A loop glutamine stands out at this site on a DUF6881 domain-containing protein from Pseudomonadota: it and the neighbouring aspartate meet the starting antibody Fv through backbone hydrogen bonds, with hydrophobic and charged patches nearby. All structures and effects on binding here are computed predictions, not measurements.

Target sequence: MRFLKVKWNHAHADEPHLIFQEVDGGSWETRKVELFKGGAVCGYASKAADVGDSILSDQPIPSIEAINASGEFDAEPITQEAFERVWVWAINAQGLQA

Starting Fv: VH: QVQLVQSGAEVKKPGASVKVSCKASGYTFTNFDINWVRQATGQGLEWMGWMDPLDGSTGYAQKFQGRVTMTRNTSISTAYMELSSLRSEDTAVYYCARAVIIWIVPRRPAKGVWGQGTTVTVSS VL: QSVLTQPPSVSAAPGQKVTISCSGSSSNIGSNGVYWYQQLPGTAPKLLIYSNRHRQSGIPDRFSGSKSGTSATLGITGLQTGDEADYYCGTFDDSGTRTFVFGGGTKLTVL

Modelled complex:
């Protein structure tokens, strides 16, 4: 398992600015949390459920170097503990007790 | 407009190889996997594999492992599927299809787009 | 022989509702999002539904998808003669190295 924090550099008013990802050994995304600028939850997804318009990737997640190559995204590794804090916060903030 | 345009029909003898092309336009080619799917006459859809245009990595269905090669040329936004050691059972329409969801842009899922299909006939 | 099982055919009258089932296992439908495709006669498949219940752009809301356990369902209400087509479910299978699998297809006849 690897865990990513991805900052999305964009000018879209209604898109997330932060994306947190859990990625397995085969490079598949298994959980995701998306936050708007300011920290409001856009949504979250797992293999068990999805909330809002957040959906797990149907493509393998590339390396951090590849994600960062275009300048559109700033990805960095995070700890499992950091991801779990964001995950728990997101599912409580959506009012759904998954 | 997002499009996948495939090469024309092919007629091959058993034991030959075929290489089908799939030219992409209207989007950033390296951002989406290309899947290859075939369909024999009167039959269902059969997934053959995927290819990531960014780095050229692939995953093949076990049935085709050792006979299929999926590649690309990013400078012309074109994906290729080559199937070797052809048999009459390989007679089918071969489709390329773009992946639906961008791994990083999750709230703007890409439109799932299919090529028009390439008929490959294997006959003696 | 398909990993995902669909009924071979279904039929209903114009204006009615039909459902098409897709049965799999914990390694595919149970763990992964389900896709639904429409194939009109003589044409390439068209994506209807992705990730269990999300409609692709341009697909009317009379098409709906759902999943429960290891089974998925495509629902079509207000049937029209133009809905007569083959319908396929598909999803990832994780029983080994991840692959994609299709159901055997369901022919919908609108009588």
């Amino acid at each position: 398992m690897r865990f990513l924090k991805v900052k999305w550099n964009h000018a879209h008013a209604d898109e997330p600015h932060l994306i947190f990802q859990e990625v397995d050994g085969g490079s598949w995304e298994t959980r995701k949390v998306e936050l708007f600028k300011g920290g409001a939850v856009c949504g979250y997804a797992s293999k068990a459920a999805d909330v809002g318009d957040s959906i797990l990737s149907d493509q393998p997640i590339p390396s951090i170097e590849a994600i960062n190559a275009s300048g559109e995204f700033d990805a960095e590794p995070i700890t499992q503990e950091a991801f779990e804090r964001v995950w728990v916060w997101a599912i409580n903030a959506q009012g759904l007790q998954a | 407009q997002v499009q996948l345009v495939q090469s024309g029909a092919e007629v091959k003898k058993p034991g030959a190889s075929v290489k089908v092309s799939c030219k992409a336009s209207g989007y950033t080619f390296t951002n989406f996997d290309i899947n290859w799917v075939r369909q024999a006459t009167g039959q269902g859809l059969e997934w053959m594999g995927w290819m990531d245009p960014l780095d050229g990595s692939t995953g093949y269905a076990q049935k085709f492992q050792g006979r299929v090669t999926m590649t690309r040329n990013t400078s012309i936004s074109t994906a290729y599927m080559e199937l070797s050691s052809l048999r009459s059972e390989d007679t089918a329409v071969y489709y390329c299809a773009r992946a639906v969801i961008i791994w990083i842009v999750p709230r703007r899922p890409a439109k799932g787009v299919w090529g028009q299909g390439t008929t490959v006939t294997v006959s003696s | 022989q398909s990993v995902l099982t669909q009924p071979p055919s279904v039929s209903a009258a114009p204006g009615q509702k039909v459902t098409i089932s897709c049965s799999g296992s914990s390694s595919n439908i149970g763990s992964n999002g389900v896709y639904w495709y429409q194939q009109l006669p003589g044409t390439a498949p068209k994506l209807l539904i992705y990730s269990n219940r999300h409609r692709q752009s341009g697909i009317p809301d009379r098409f709906s998808g759902s999943k429960s356990g290891t089974s998925a369902t495509l629902g079509i209400t207000g049937l029209q003669t133009g809905d007569e087509a083959d319908y396929y479910c598909g999803t990832f299978d994780d029983s080994g190295t991840r692959t994609f699998v299709f159901g055997g297809g369901t022919k919908l006849t609108v009588l």

Numbering is sequential along each chain and follows no antibody scheme.

## Round 1

Heavy-chain Asp52Val and Val105Ser together rank far better than the start and become the current lead. Val52 packs against target Pro60, where aspartate had no stable contact. Ser105 trades valine's contact with target Trp8 for hydrogen bonds to Lys32 and packing against Ser57. Both make chemical sense, nonpolar against proline and polar beside lysine, so neither gets sole credit.

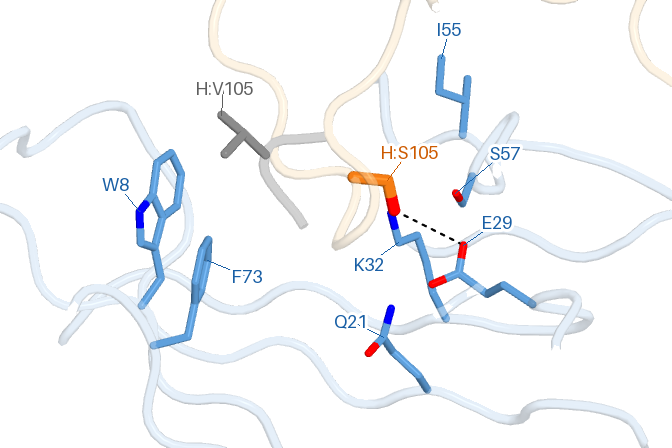
Heavy-chain Val105Ser, with the old side chain gray, the new one orange and target residues including Trp8, Lys32 and Ser57 blue. Here and below, any dashes link polar atoms that lie close in one sampled model; a bond that most other predictions lack is treated as absent in the text.

## Round 2

Heavy-chain Pro109Glu with light-chain Arg53Lys ranks about the same, so the lead stays. Neither residue at heavy-chain 109 engages the target. Lys53 loses arginine's salt bridge to target Asp50, which suggests that bridge is dispensable.

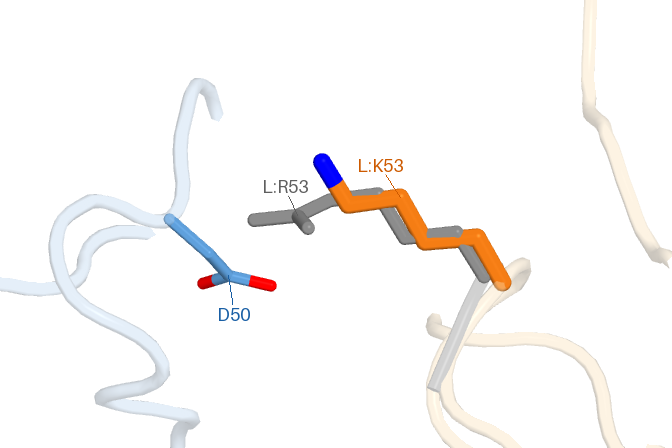
Light-chain Arg53Lys beside target Asp50.

## Round 3

With heavy-chain Leu54Arg and Ser105Glu, the design ranks worse. Arg54 only grazes target Pro62 and Ala66, where leucine packed. Glu105 loses serine's hydrogen bonds to target Lys32 and sits near Glu34. Long, charged side chains may suit neither spot.

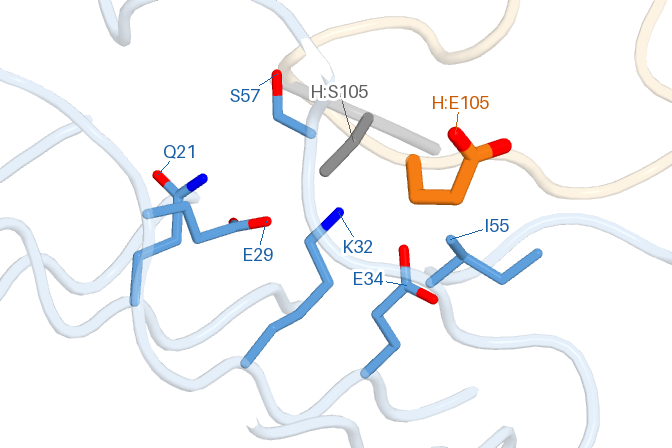
Heavy-chain Ser105Glu near target Lys32, Glu34 and Ser57.

## Round 4

Heavy-chain Pro106Ser plus light-chain His54Tyr ranks better, and both carry forward. Proline lay against target Trp8; serine, which offers a hydroxyl and a backbone NH, hydrogen-bonds to target Glu34 and the Ile55 backbone. Tyr54 keeps histidine's contacts with target Asp50 and Ile55 and also reaches Asp53. Either mutation could supply the gain.

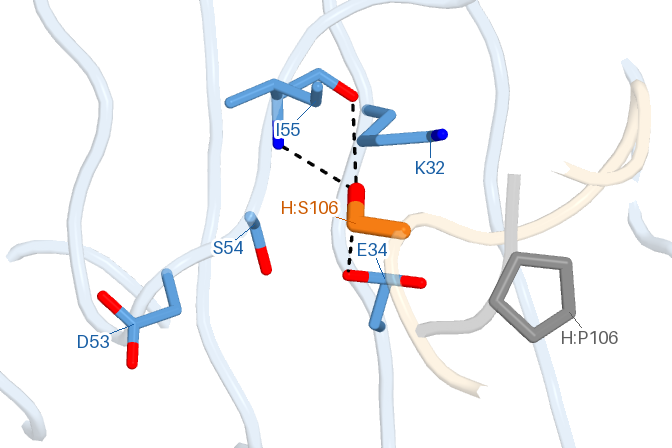
Heavy-chain Pro106Ser near target Glu34, Ser54 and Ile55, with the old binder overlaid on the new pose.

## Round 5

Heavy-chain Trp103His and light-chain Tyr35His rank worse. Trp103 spans target Gln59, Ile61, Pro62, Ile67 and Phe73, while the smaller histidine retains only Gln59 and Pro62. Light-chain Tyr35 was merely brushing target Asp58 before that contact vanished, so lost hydrophobic packing is the likelier cause.

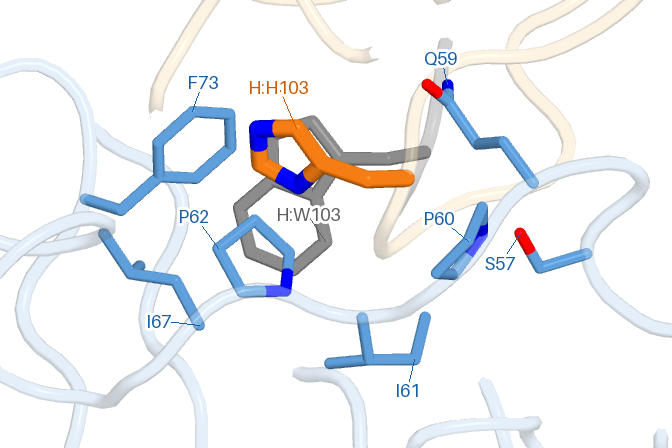
Heavy-chain Trp103His among target Ile61, Pro62, Ile67 and Phe73.

## Round 6

Combining heavy-chain Ala99Tyr with light-chain Phe92Asp and Arg98His ranks far worse. In the lead, both light-chain residues rest on target Trp28, and Phe92 also meets target Asp58. The variant cannot be placed reliably, so its contacts are unknown. An acid replacing a ring beside Asp58 could hurt, as could extra bulk at heavy-chain 99.

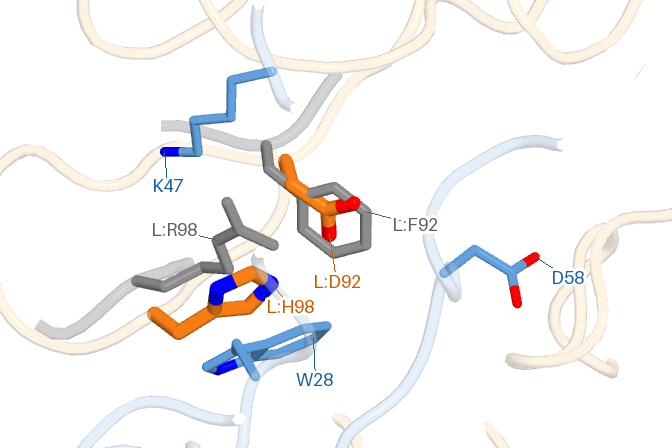
Light-chain Phe92Asp and Arg98His, overlaid on the earlier pose, near target Trp28, Lys47 and Asp58.

## Round 7

Heavy-chain Asp33Ala alone ranks better and joins the lead. Alanine keeps the same backbone hydrogen bond and packing with target Gln59. Heavy-chain Ala99 now also packs there, and heavy-chain Arg108 regains a salt bridge to target Glu15. A backbone bond needs no carboxylate, so the benefit may come from removing a charge that is costly to bury.

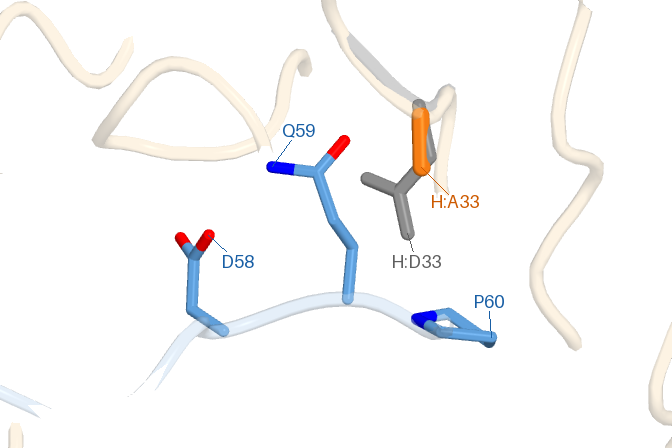
Heavy-chain Asp33Ala beside target Asp58, Gln59 and Pro60.

## Round 8

The heavy-chain pair Ser105Thr and Arg107Asn ranks worse. Thr105 preserves serine's contacts with target Trp8 and Glu34 and adds Ile19. Asn107 stays on target Pro16, moving its hydrogen bond from the Gly52 backbone to that of Asp14. These contacts don't explain the drop, though losing a positive charge near target acids might.

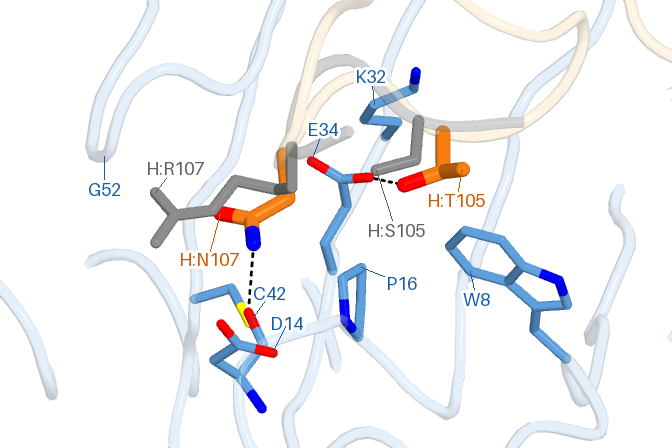
Heavy-chain Ser105Thr and Arg107Asn near target Trp8, Asp14, Pro16 and Glu34.

## Round 9

Heavy-chain Ile102Ser leaves the ranking essentially unchanged and is not adopted here. Isoleucine's packing against target Trp8 disappears, and serine only skims Gln59, so that packing appears to matter little.

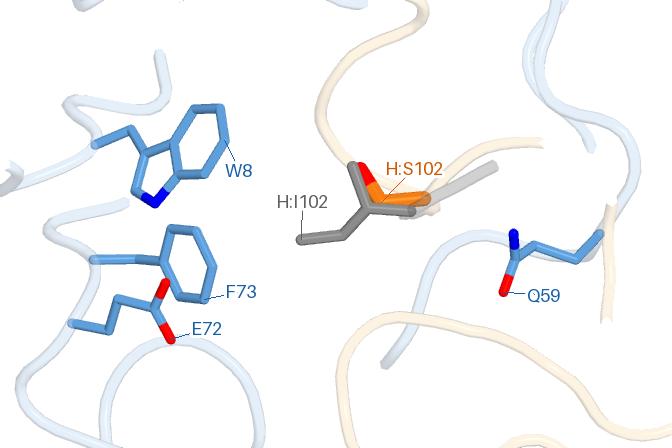
Heavy-chain Ile102Ser with target Trp8, Gln59 and Phe73.

## Round 10

A variant carrying heavy-chain Arg107Pro and Arg108Asp ranks worse. The arginines touched target Pro16, Gly52 and Trp8 and formed a salt bridge to Glu15; neither replacement holds a lasting contact. Proline may constrain the loop, and Glu15 may repel the aspartate.

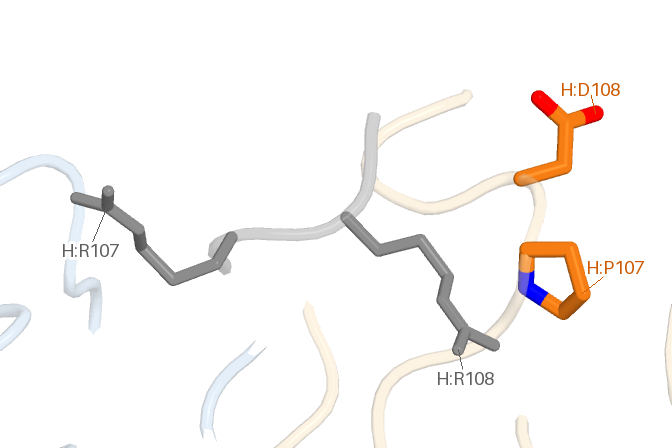
Heavy-chain Arg107Pro and Arg108Asp, with the old binder overlaid on the new pose and no target residue close enough to draw.

## Round 11

Heavy-chain Asp55Ile with light-chain Arg53Gly ranks far worse. Heavy-chain 55 sits only loosely against the target either way. Gly53 loses the salt bridge to target Asp50, and light-chain Tyr54 loses its hydrogen bond there too. Since lysine gave up the bridge without apparent cost, glycine may additionally loosen the loop, but the isoleucine could share the blame.

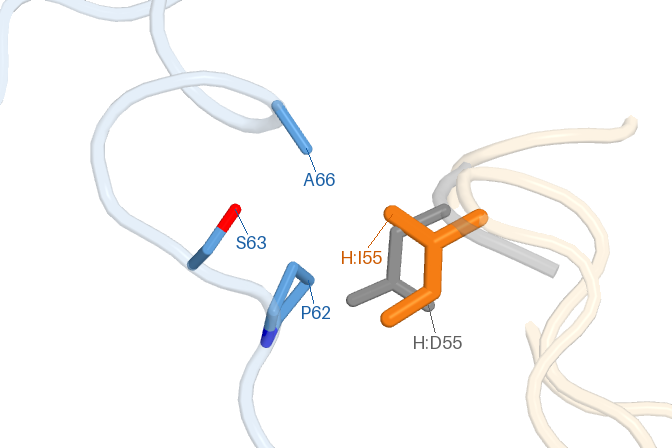
Heavy-chain Asp55Ile near target Pro62, Ser63 and Ala66.

## Round 12

Together, heavy-chain Ala33Leu and Ser106Gly and light-chain Tyr54Asp rank worse. Leu33 keeps its hold on target Gln59 and adds Pro60. Gly106 lacks serine's hydrogen bonds to the target backbone at Asp53 and Ile55, while light-chain Asp54 replaces a hydrogen bond to target Asp50 with a like charge. The latter two mutations look the more damaging.

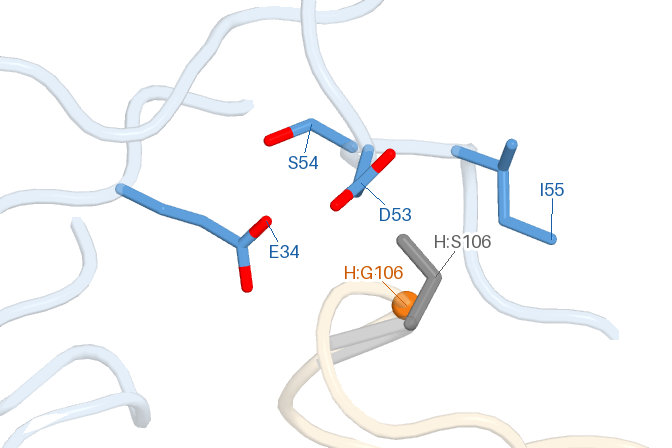
Heavy-chain Ser106Gly near target Glu34, Asp53 and Ile55.

## Round 13

Heavy-chain Ile102Ser, Arg108Ser and Ala110Arg rank better, and all enter the lead. Ser102 again gives up target Trp8, and Ser108 holds target Glu15 by a hydrogen bond in place of a salt bridge. Unlike alanine, Arg110 reaches the target, bonding to the Asp53 backbone and lying against Ile55. Ile102Ser was neutral alone, so the gain probably involves one or both of the others.

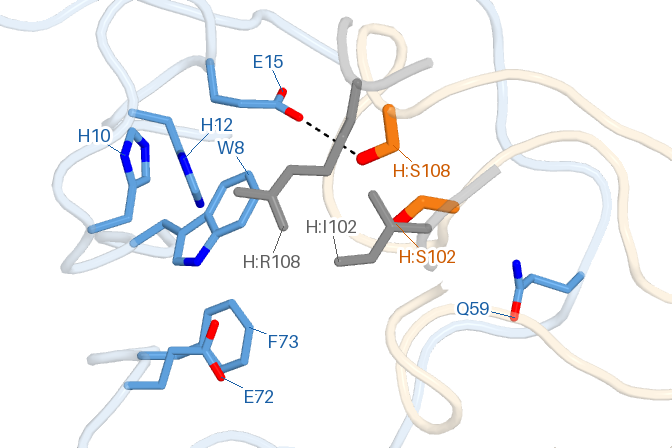
Heavy-chain Arg108Ser and Ile102Ser with target Trp8, Glu15 and Gln59.

## Round 14

With heavy-chain Arg110Phe and light-chain Asn32Tyr and Tyr54His, the design ranks worse. Phe110 loses arginine's contacts with target Asp53 and Ile55. His54 still hydrogen-bonds to target Asp50 but no longer packs against it. Tyr32 gains a hydrogen bond to target Lys47, apparently too little to compensate.

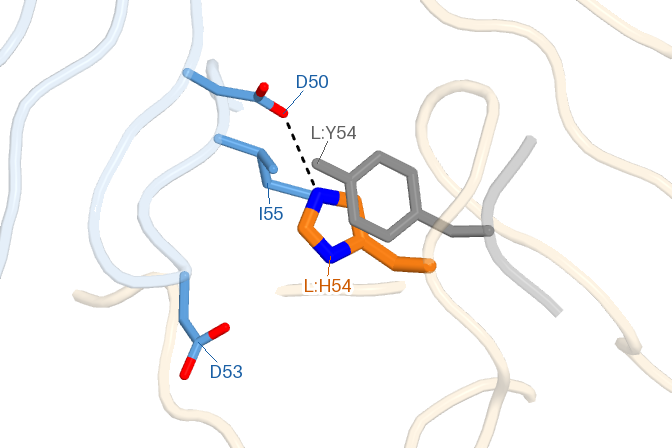
Light-chain Tyr54His beside target Asp50, Asp53 and Ile55.

## Round 15

Heavy-chain Ile101Arg plus light-chain Asp94Gln ranks far worse. Arg101 retains target Ile55 and Gln59 but loses isoleucine's packing against Ser57 and Asp58 and its backbone bond to Asp58. Neutral Gln94 gives up the salt bridge to target Lys47. Both losses plausibly contribute.

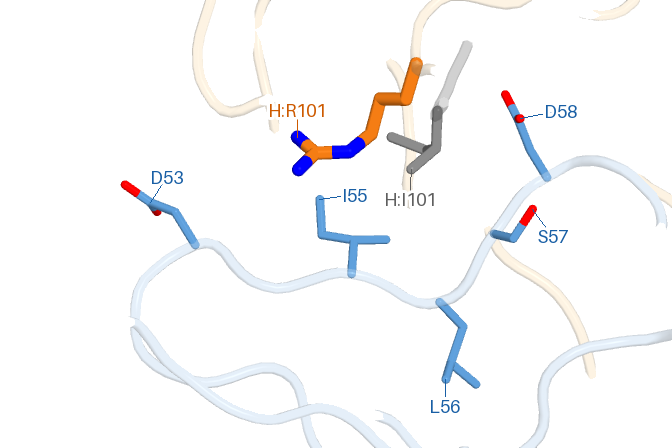
Heavy-chain Ile101Arg along target Ile55, Ser57 and Asp58.

## Round 16

Pairing heavy-chain Ile104Phe with light-chain Asp94Arg ranks worse. Ile104 fits among target Val6, Trp8, Ile19 and Phe73; phenylalanine touches only the aromatics, suggesting that shape matters as well as hydrophobicity. Arg94 puts a positive charge beside target Lys47, where aspartate made a salt bridge.

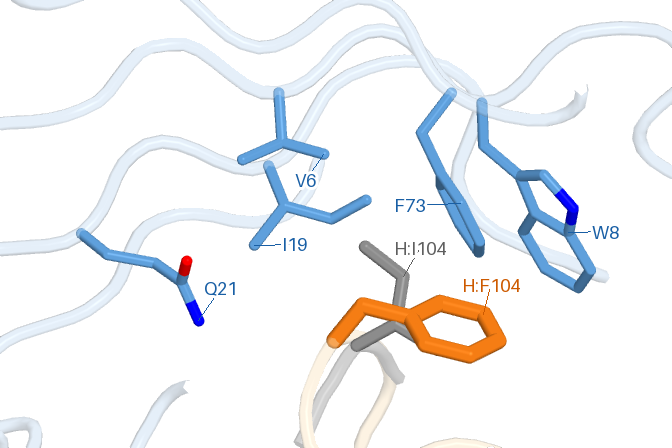
Heavy-chain Ile104Phe among target Val6, Trp8, Ile19 and Phe73.

## Round 17

Heavy-chain Leu54Tyr and Val100Arg with light-chain Ser31Tyr rank far worse. Heavy-chain Tyr54 extends leucine's packing to target Phe73, Arg100 keeps the backbone bond to target Asp58, and Tyr31 settles against target Lys47. Those contacts don't explain the fall. Added bulk may displace neighbours, since heavy-chain Val52 and Asp55 both lose target Pro62.

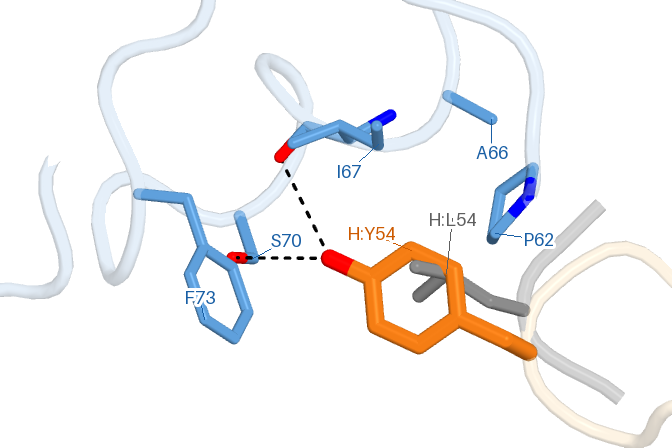
Heavy-chain Leu54Tyr near target Pro62, Ala66, Ile67 and Phe73.

## The overall best

The round 13 design finishes on top, ranking far better than the start. It carries heavy-chain Asp33Ala, Asp52Val, Ile102Ser, Val105Ser, Pro106Ser, Arg108Ser and Ala110Arg, plus light-chain His54Tyr, and its interface is confidently predicted.

Final Fv: VH: QVQLVQSGAEVKKPGASVKVSCKASGYTFTNFAINWVRQATGQGLEWMGWMVPLDGSTGYAQKFQGRVTMTRNTSISTAYMELSSLRSEDTAVYYCARAVISWISSRSPRKGVWGQGTTVTVSS VL: QSVLTQPPSVSAAPGQKVTISCSGSSSNIGSNGVYWYQQLPGTAPKLLIYSNRYRQSGIPDRFSGSKSGTSATLGITGLQTGDEADYYCGTFDDSGTRTFVFGGGTKLTVL

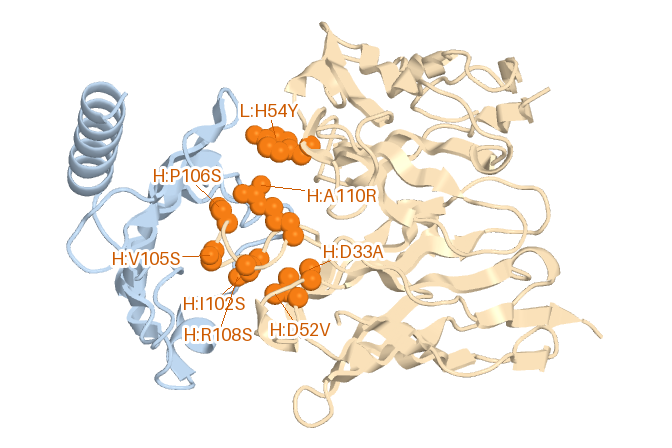
The final complex, with the target pale blue, the binder pale orange and side chains that differ from the start as orange spheres.

## What this target wants

The predictions favor backbone hydrogen bonds to target Asp58 and Gln59 from heavy-chain 31, 33, 100 and 101, with a small, neutral residue at 33. Most other preferences come from combined mutations and are less certain.

On the heavy chain, they favor Val52 and Leu54 around target Pro62, Ile101 along target Ile55, and a large Trp103 and branched Ile104 on the hydrophobic patch around target Phe73. Further along CDR-H3, small hydrogen-bonding serines suit 105, 106 and 108, with arginines at 107 and 110 near target Asp53. On the light chain, they favor Tyr54 at target Asp50, aromatic Phe92 on target Trp28 and acidic Asp94 opposite target Lys47.

The predictions argue against placing like charges beside target Glu15, Glu34, Lys47 or Asp50, shrinking or charging the hydrophobic anchors, and putting glycine into the contact loops.